The target is a DUF5329 family protein from Desulfogranum marinum. The site of interest is a mostly helical surface, formed by two stretches that lie far apart in the sequence, and the binder is a nanobody.

Target sequence: MHYAIAALVVCQTVLFSHVCRADEQEIQYLLTTLSTSECTFSRNGKQYQAAEAFSHLQKKYSHVKKRIHTTEDFIEKVATKSSLSGKKYEVNCTETTRPAGKWLYEILSDYRKKGQ

Starting nanobody: QVQLQESGGGLVEAGGSLRLSCLGSGLTRLIPKWGWFRQAPGKEREFVASILWPLSSTNYADSVKGRFTISRDNAKNTVYLQMSSLKPEDTAVYYCAGQISPFNYVWGQGTQVTVSS

Predicted starting complex, target first:
Amino acid sequence: MHYAIAALVVCQTVLFSHVCRADEQEIQYLLTTLSTSECTFSRNGKQYQAAEAFSHLQKKYSHVKKRIHTTEDFIEKVATKSSLSGKKYEVNCTETTRPAGKWLYEILSDYRKKGQ
Amino acid sequence: QVQLQESGGGLVEAGGSLRLSCLGSGLTRLIPKWGWFRQAPGKEREFVASILWPLSSTNYADSVKGRFTISRDNAKNTVYLQMSSLKPEDTAVYYCAGQISPFNYVWGQGTQVTVSS
Repeated sequence: MHYAIAALVVCQTVLFSHVCRADEQEIQYLLTTLSTSECTFSRNGKQYQAAEAFSHLQKKYSHVKKRIHTTEDFIEKVATKSSLSGKKYEVNCTETTRPAGKWLYEILSDYRKKGQ
Repeated sequence: QVQLQESGGGLVEAGGSLRLSCLGSGLTRLIPKWGWFRQAPGKEREFVASILWPLSSTNYADSVKGRFTISRDNAKNTVYLQMSSLKPEDTAVYYCAGQISPFNYVWGQGTQVTVSS
């Protein structure tokens, strides 16, 4: 069985120049959706604008990237809760507040259905 | 690589309507946020409308609210701008954009809209 070892490589230039693993494409889609939303994000009792939340999650992801093998790993290990406090991250859109992990799973589900 | 191609521009009388289309090719499904911008002669490019389609969230410049509607047809890889009640001050080159990250956009070549009095 030869899957071009690409299963072991996370594409660094998903921005239209290389074929990426499906999981990395999905993770980039989630991060871009988050970063370009008009929602705010709660982390450890503080609220952050989308760009700040993106910067935090990107930094956290970069520290643990070698242990992230699936999009679900990213959501659970990076985007769901604080590693130190255990408090769940929340997303606040218009009049709704939701756990960030659940919100990201819904975006992922819609992405996968539309990609069929 | 993503390429964007606008169409539907032209000359229209004040009060009229036009529908702009932006056809995407390439990895367009990786781009959750799409928008329209415009640039009149001698002016800076300005935001017109955006759609963040995973959330069905739209945003409009104040100058076009109630007159313009942005929409997306995923099956056709196309974003639309429906323009109604057009005014001479809407005259501009209209650009489609896809936001590929918080800081980076891909742009179309533009389509001219001219609104005569």

All structures and binding outcomes here come from computation, and none has been measured. Residues are numbered sequentially along each chain, without an antibody scheme. Each candidate is made from, and compared with, the best design so far, called the parent.

What does I31→W/Q99→M/S101→H do to the starting nanobody? In CDR3, Q99 rests on target T36 and S101 grazes target T32, while I31 in CDR1 has no lasting contact. The combination is predicted to be deleterious. The nanobody docks differently, with H101 hydrogen-bonding to the backbone of target E38, M99 only brushing target Y29 and T33, and W31 unengaged. The new bond may not make up for the lost contact at position 99.

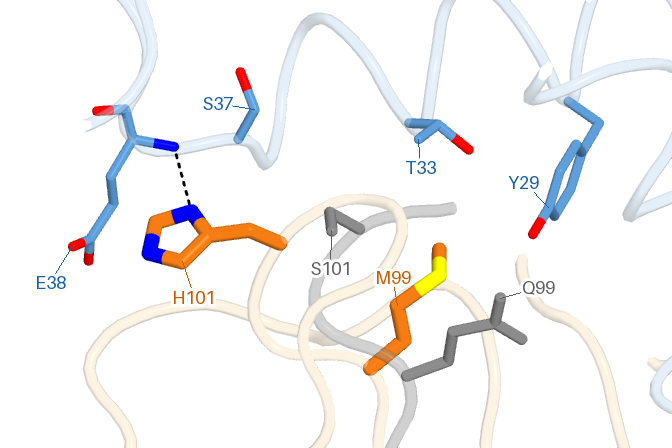
Binder S101→H/Q99→M near target Y29, T33, S37 and E38, with the parent laid onto the new pose, old side chains gray, new ones orange and target residues blue. Each close-up shows one of several predicted models, with close polar atoms joined by dashes; the text counts only contacts that most of the models share.

How does L30→P/P54→A/I100→L fare? L30 in CDR1 touches target Q25 and Y111, P54 in CDR2 sits on target Y29 and T33, and I100 in CDR3 makes only glancing contacts. This candidate is predicted to be beneficial and becomes the parent. In a shifted pose, P30 meets target Y29 and Y111, A54 reaches target I107 and D110, and L100 stays peripheral. Binder K33 and R72 gain salt bridges to target E38 and D110, respectively. The small alanine may let CDR2 settle against the helix carrying I107, though no replacement can be credited alone.

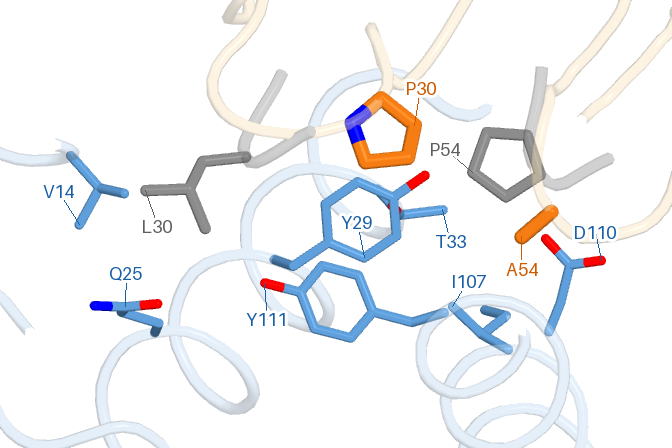
Binder P54→A/L30→P among target Q25, Y29, T33, I107, D110 and Y111.

What happens in CDR2 with W53→E/L55→F? W53 only skims target Y29 and D110, whereas L55 lies against target W103, E106 and I107. The pair is predicted to be strongly beneficial, and both replacements are carried forward. E53 forms a salt bridge and a backbone hydrogen bond with target K114, and F55 covers the leucine's patch with a broader, aromatic surface. Binder K33 and Q99 also gain hydrogen bonds to target T36. These gains apparently outweigh losing the binder's R72 salt bridge and placing E53 near the like charge of target D110.

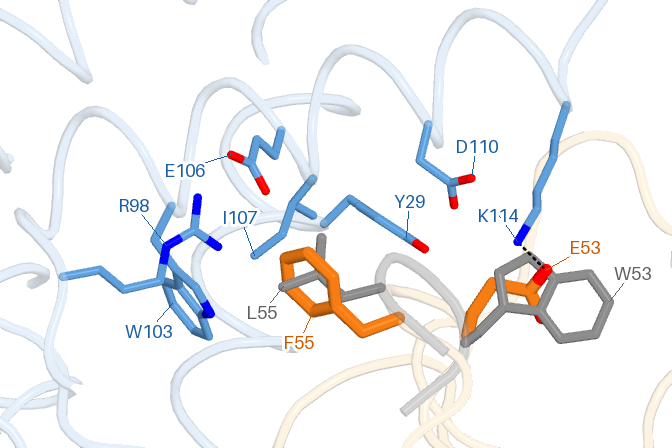
Binder L55→F/W53→E beside target W103, E106, I107, D110 and K114.

What is the effect of E53→W/N104→D? E53 pairs with target K114, and N104 in CDR3 has no regular partner. The change is predicted to be strongly deleterious. W53 merely brushes target Y29 and D110, the salt bridge is gone, and two hydrogen bonds to target T36 disappear. Since D104 also stays clear of the target, losing the glutamate is the likelier cause.

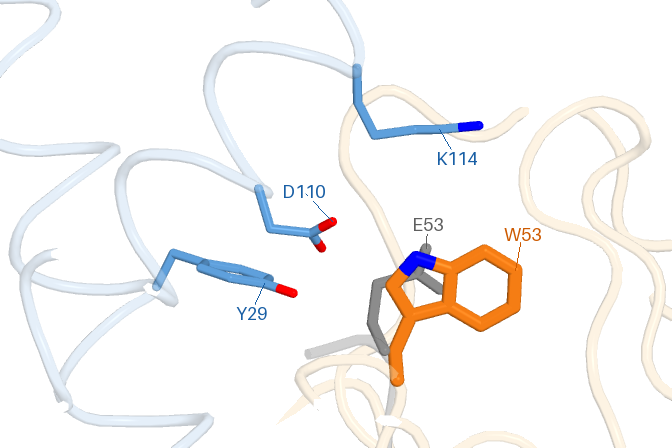
Binder E53→W with target Y29, D110 and K114.

How does CDR3 respond to S101→I/P102→Y/F103→S? S101 grazes target T32, P102 contacts target T32 and F54, and F103 leans on that same phenylalanine. Predicted to be beneficial, this set becomes the new parent. I101 lies across target Q25, Q28 and Y29, Y102 joins it on Q28, and S103 has no stable contact. Binder Q99 now also touches target T32. The loop seems to profit from trading target F54 for a broader hold on the helix.

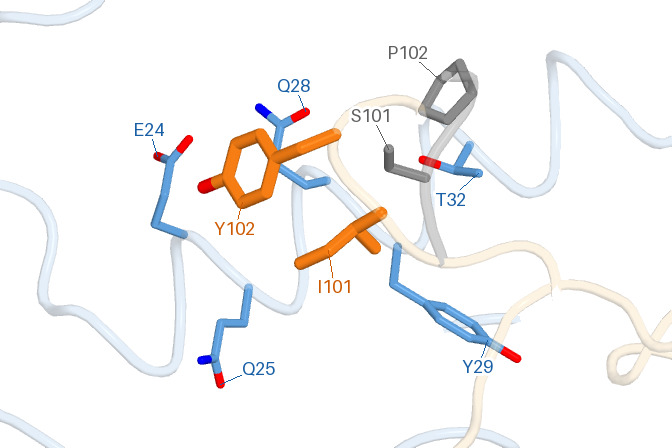
Binder P102→Y/S101→I near target Q25, Q28, Y29 and T32, with the parent laid onto the new pose.

What follows from F55→L/I101→S/Y102→P, which restores three starting residues? F55 covers target W103, E106 and I107, I101 spans target Q25, Q28 and Y29, and Y102 touches target Q28. The reversal is predicted to be deleterious. L55 misses target E106, S101 hardly reaches target T32, and P102 returns to target T32 and F54. Thinner packing in both loops is a plausible explanation.

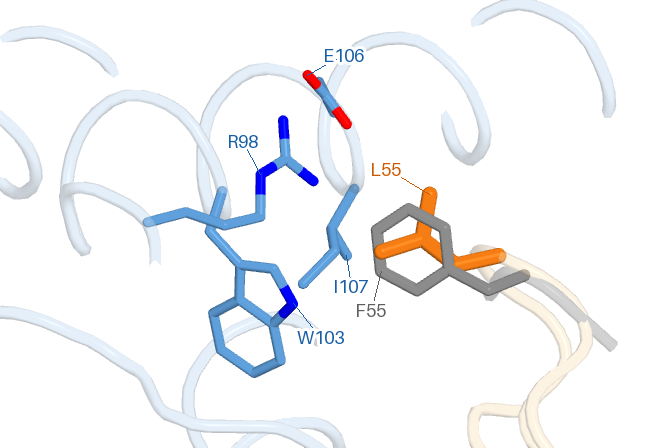
Binder F55→L against target R98, W103, E106 and I107.

Where does R29→F/E53→Q/A54→F lead? In the parent, these residues contact target Y111, K114 and I107, respectively. The result is predicted to be strongly deleterious. Both phenylalanines find contacts, but the pose shifts, Q53 leaves target K114, and binder K33 loses its hydrogen bonds to target T36. Added nonpolar surface seems a poor exchange for those polar links.

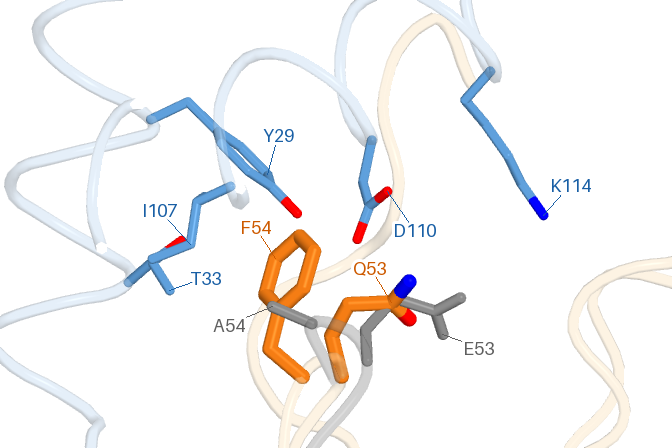
Binder A54→F/E53→Q among target Y29, T33, I107, D110 and K114.

What about P30→L/N59→V/Y102→F? P30 sits against target Y111 and K114, N59 in CDR2 hydrogen-bonds to target E38, and Y102 rests on target Q28. This candidate is predicted to be neutral, so the parent stays. In a shifted pose, L30 keeps target Y111, V59 touches target E38 without the hydrogen bond, and F102 moves to target F54. Lost contacts may be offset by new ones, including a hydrogen bond from binder R29 to the backbone of target Y111.

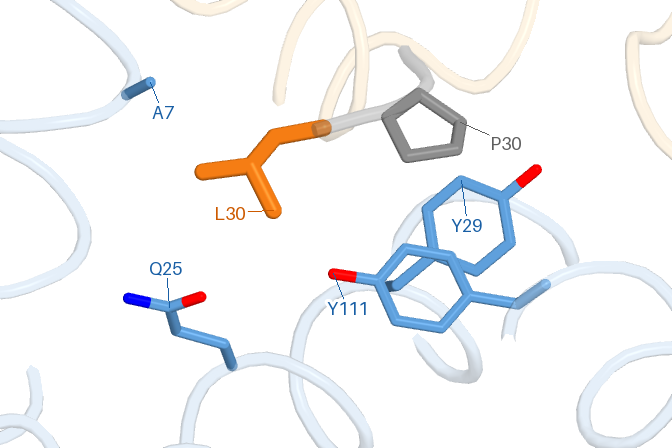
Binder P30→L near target Q25, Y29 and Y111, with the parent laid onto the new pose.

How does the nanobody take R29→K/I31→P/F55→G? R29 leans on target Y111, I31 skims target Y29, and F55 occupies the patch around target W103. Together they are predicted to be strongly deleterious, and no reliable binding arrangement emerges. Glycine removes the aromatic ring and proline could distort CDR1, but there are no contacts to check either idea against.

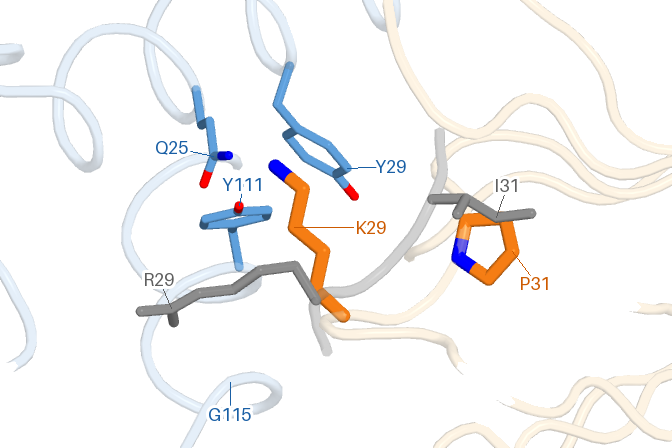
Binder R29→K/I31→P laid onto the parent's pose, beside target Q25, Y29, Y111 and G115.

What comes of R29→W/Y102→D? R29 contacts target Y111, and Y102 contacts target Q28. These replacements are predicted to be deleterious. W29 moves to target Q25, D102 finds no steady partner, and binder P30 loses target K114. Aspartate may be too short and charged to replace the tyrosine's packing, although the CDR1 change could matter as much.

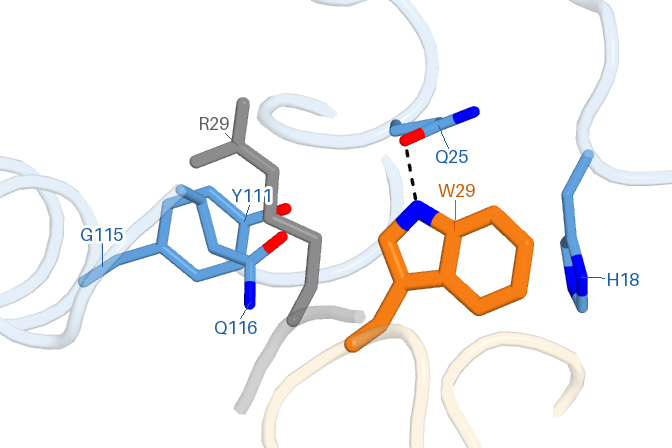
Binder R29→W with target H18, Q25, Y111, G115 and Q116.

How does E53→W/F55→L/Y102→P compare with the parent? E53 bridges to target K114, F55 covers target W103, E106 and I107, and Y102 meets target Q28. The trio is predicted to be strongly deleterious. The pose shifts, with L55 keeping the same neighbors, P102 landing on target S35 and T36, and W53 making only faint contact. Binder R72 regains its salt bridge to target D110, which apparently cannot make up for the losses.

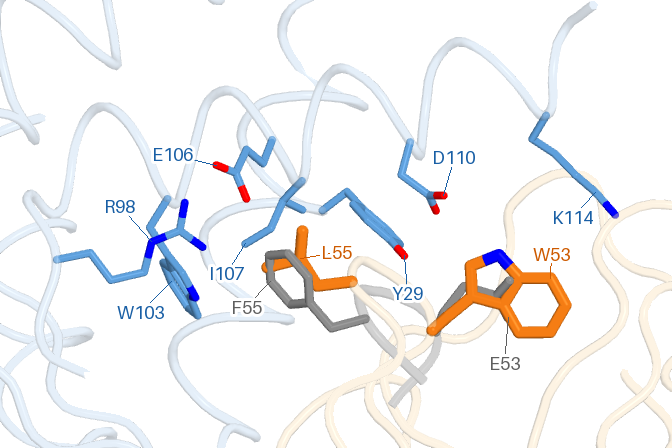
Binder F55→L/E53→W beside target W103, E106, I107, D110 and K114.

What does E53→Q/L100→F/Y102→F bring? E53 holds target K114, L100 brushes target T32, and Y102 lies on target Q28. It is predicted to be deleterious. The nanobody adopts another pose, with Q53 on target T36, F100 making a backbone hydrogen bond to target K114, and F102 on target E106, I107 and D110. Glutamine has glutamate's shape without its charge, so that charge may help orient the parent, though two other residues change too.

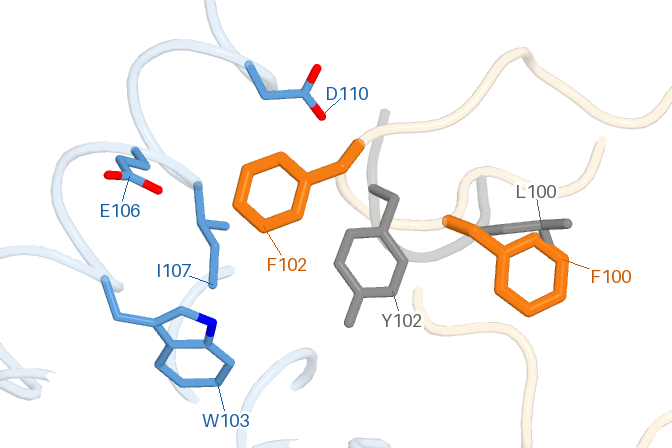
Binder Y102→F/L100→F near target W103, E106, I107 and D110, with the parent laid onto the new pose.

What if CDR2 carries S50→G/A54→L/F55→I? S50 has no persistent contact, A54 touches target I107, and F55 lies next to it on target W103, E106 and I107. The set is predicted to be strongly deleterious. With no dependable pose, the cause is uncertain, but leucine may crowd the alanine's space while branched isoleucine lacks the flat face of a ring.

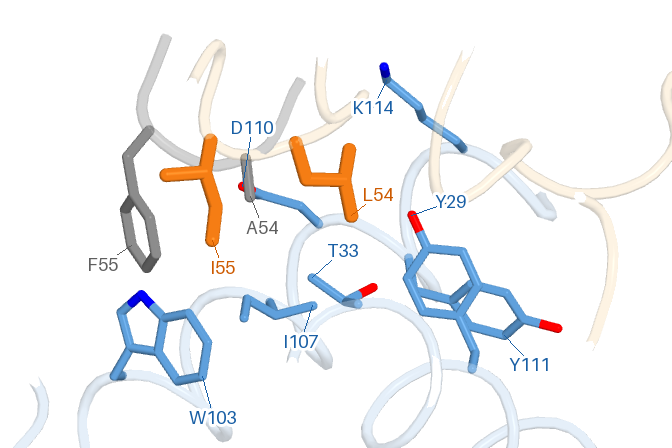
Binder A54→L/F55→I among target Y29, T33, W103, I107 and D110.

And what of P30→E/E53→F/A54→W? P30 touches target Y111 and K114, E53 pairs with that lysine, and A54 sits on target I107. Here the change is predicted to be strongly deleterious, and the nanobody cannot be placed with confidence. Removing the salt bridge while putting the largest side chain next door could be enough to unseat CDR2.

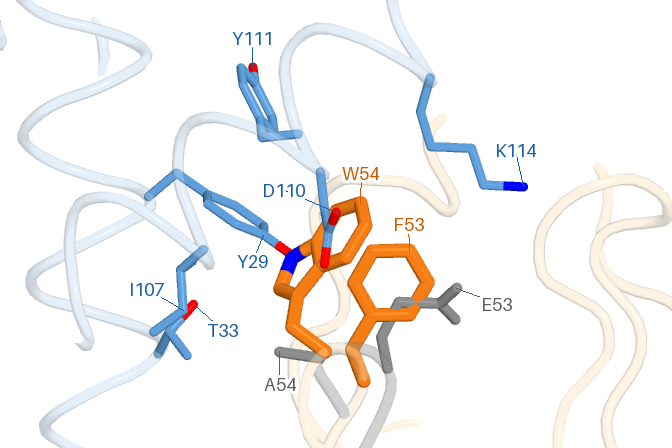
Binder A54→W/E53→F with target Y29, T33, I107, D110, Y111 and K114.

What does trimming three side chains through I31→V/F55→L/I101→V do? I31 grazes target Y29, F55 spans target W103, E106 and I107, and I101 crosses target Q25, Q28 and Y29. The trimming is predicted to be deleterious. As the pose shifts, V31 behaves much as before, but L55 retains only target W103 and V101 just skims target T32. Size, and not only nonpolar character, seems to matter at one or both of these last two positions.

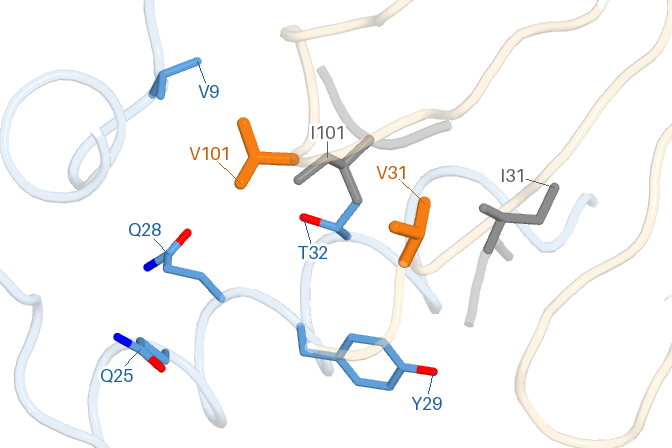
Binder I101→V/I31→V near target Q25, Q28, Y29 and T32.

How does P32→E/A54→I/Y102→N turn out? P32 in CDR1 rests on target Y29 and T32, A54 on target I107, and Y102 on target Q28. This candidate is predicted to be strongly deleterious and yields no trustworthy pose. A charge in place of the packed proline, or extra bulk at binder position 54, might be responsible.

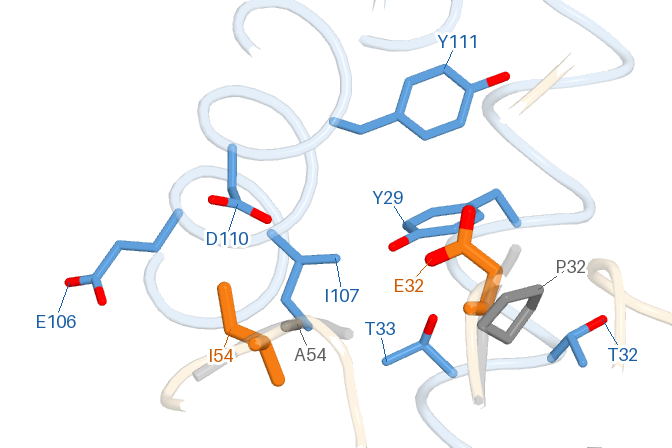
Binder A54→I/P32→E laid onto the parent's pose, near target Y29, T32, T33 and I107.

What results from L52→I/E53→N/F55→S in CDR2? L52 lies along target T33, T36 and S37, E53 engages target K114, and F55 covers the patch around target W103. The replacements are predicted to be strongly deleterious. No convincing complex is modelled, perhaps because asparagine cannot form the salt bridge and serine offers little packing surface.

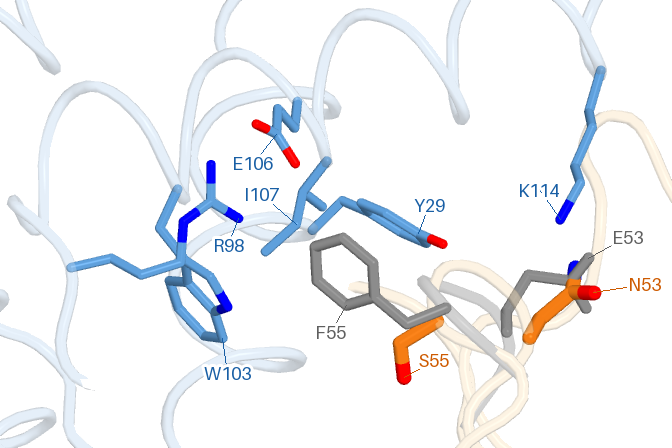
Binder F55→S/E53→N laid onto the parent's pose, beside target W103, E106, I107 and K114.

What difference does S50→R/Y102→H make? S50 has no steady partner on the target, while Y102 touches target Q28. The pair is predicted to be strongly deleterious, leaving the pose unresolved. The parent's contacts do not explain so large an effect, though a long, charged arginine might disturb the base of CDR2.

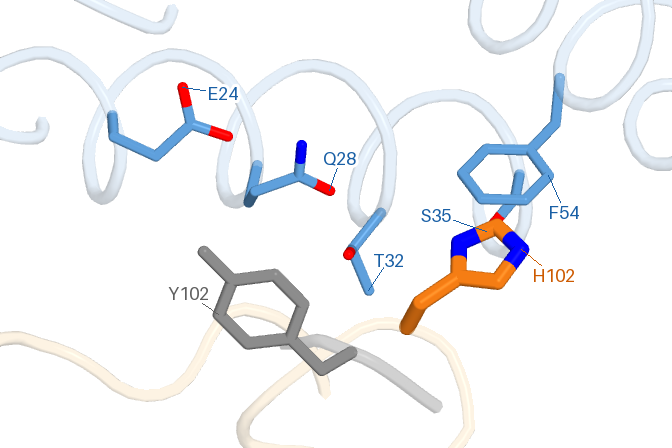
Binder Y102→H laid onto the parent's pose, near target E24, Q28, T32, S35 and F54.

The best design overall therefore carries L30→P/W53→E/P54→A/L55→F/I100→L/S101→I/P102→Y/F103→S. It is predicted to bind far better than the starting nanobody, and its interface is modelled with confidence.

Final nanobody: QVQLQESGGGLVEAGGSLRLSCLGSGLTRPIPKWGWFRQAPGKEREFVASILEAFSSTNYADSVKGRFTISRDNAKNTVYLQMSSLKPEDTAVYYCAGQLIYSNYVWGQGTQVTVSS

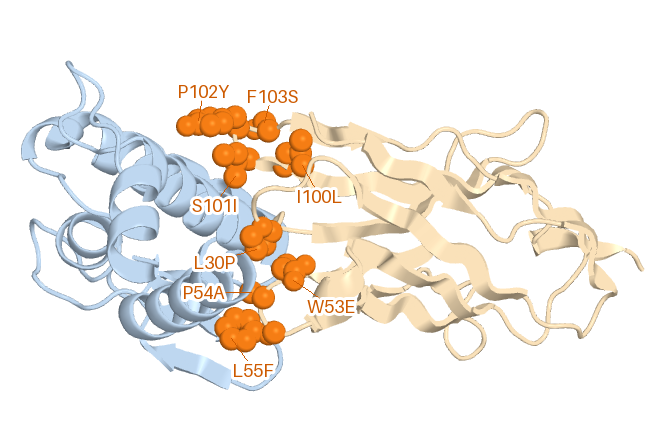
The whole final complex, with the target pale blue, the binder pale orange and side chains that differ from the start as orange spheres.

Against this target, the predictions favor a CDR2 with an acidic, a small and an aromatic residue in a row. Binder E53 pairs with target K114, A54 fits against target I107, and F55 covers target W103, E106 and I107. The case for the glutamate is the most direct, although every candidate changes several residues at once.

Elsewhere, the favored design has a sizeable nonpolar side chain, I101, on target Q25, Q28 and Y29, with Y102 beside it. Binder K33 and Q99 hydrogen-bond to target T36, K33 also pairs with target E38, and binder P32 and L52 supply nearby packing. Binder positions 30, 59 and 102 show some latitude, since leucine, valine and phenylalanine there are together predicted to be neutral.

The predictions disfavor candidates that remove the negative charge at binder position 53, put a bulky residue at 54, give up the ring at 55 or 102, or shorten the side chain at 101. New contacts elsewhere do not rescue any of those candidates.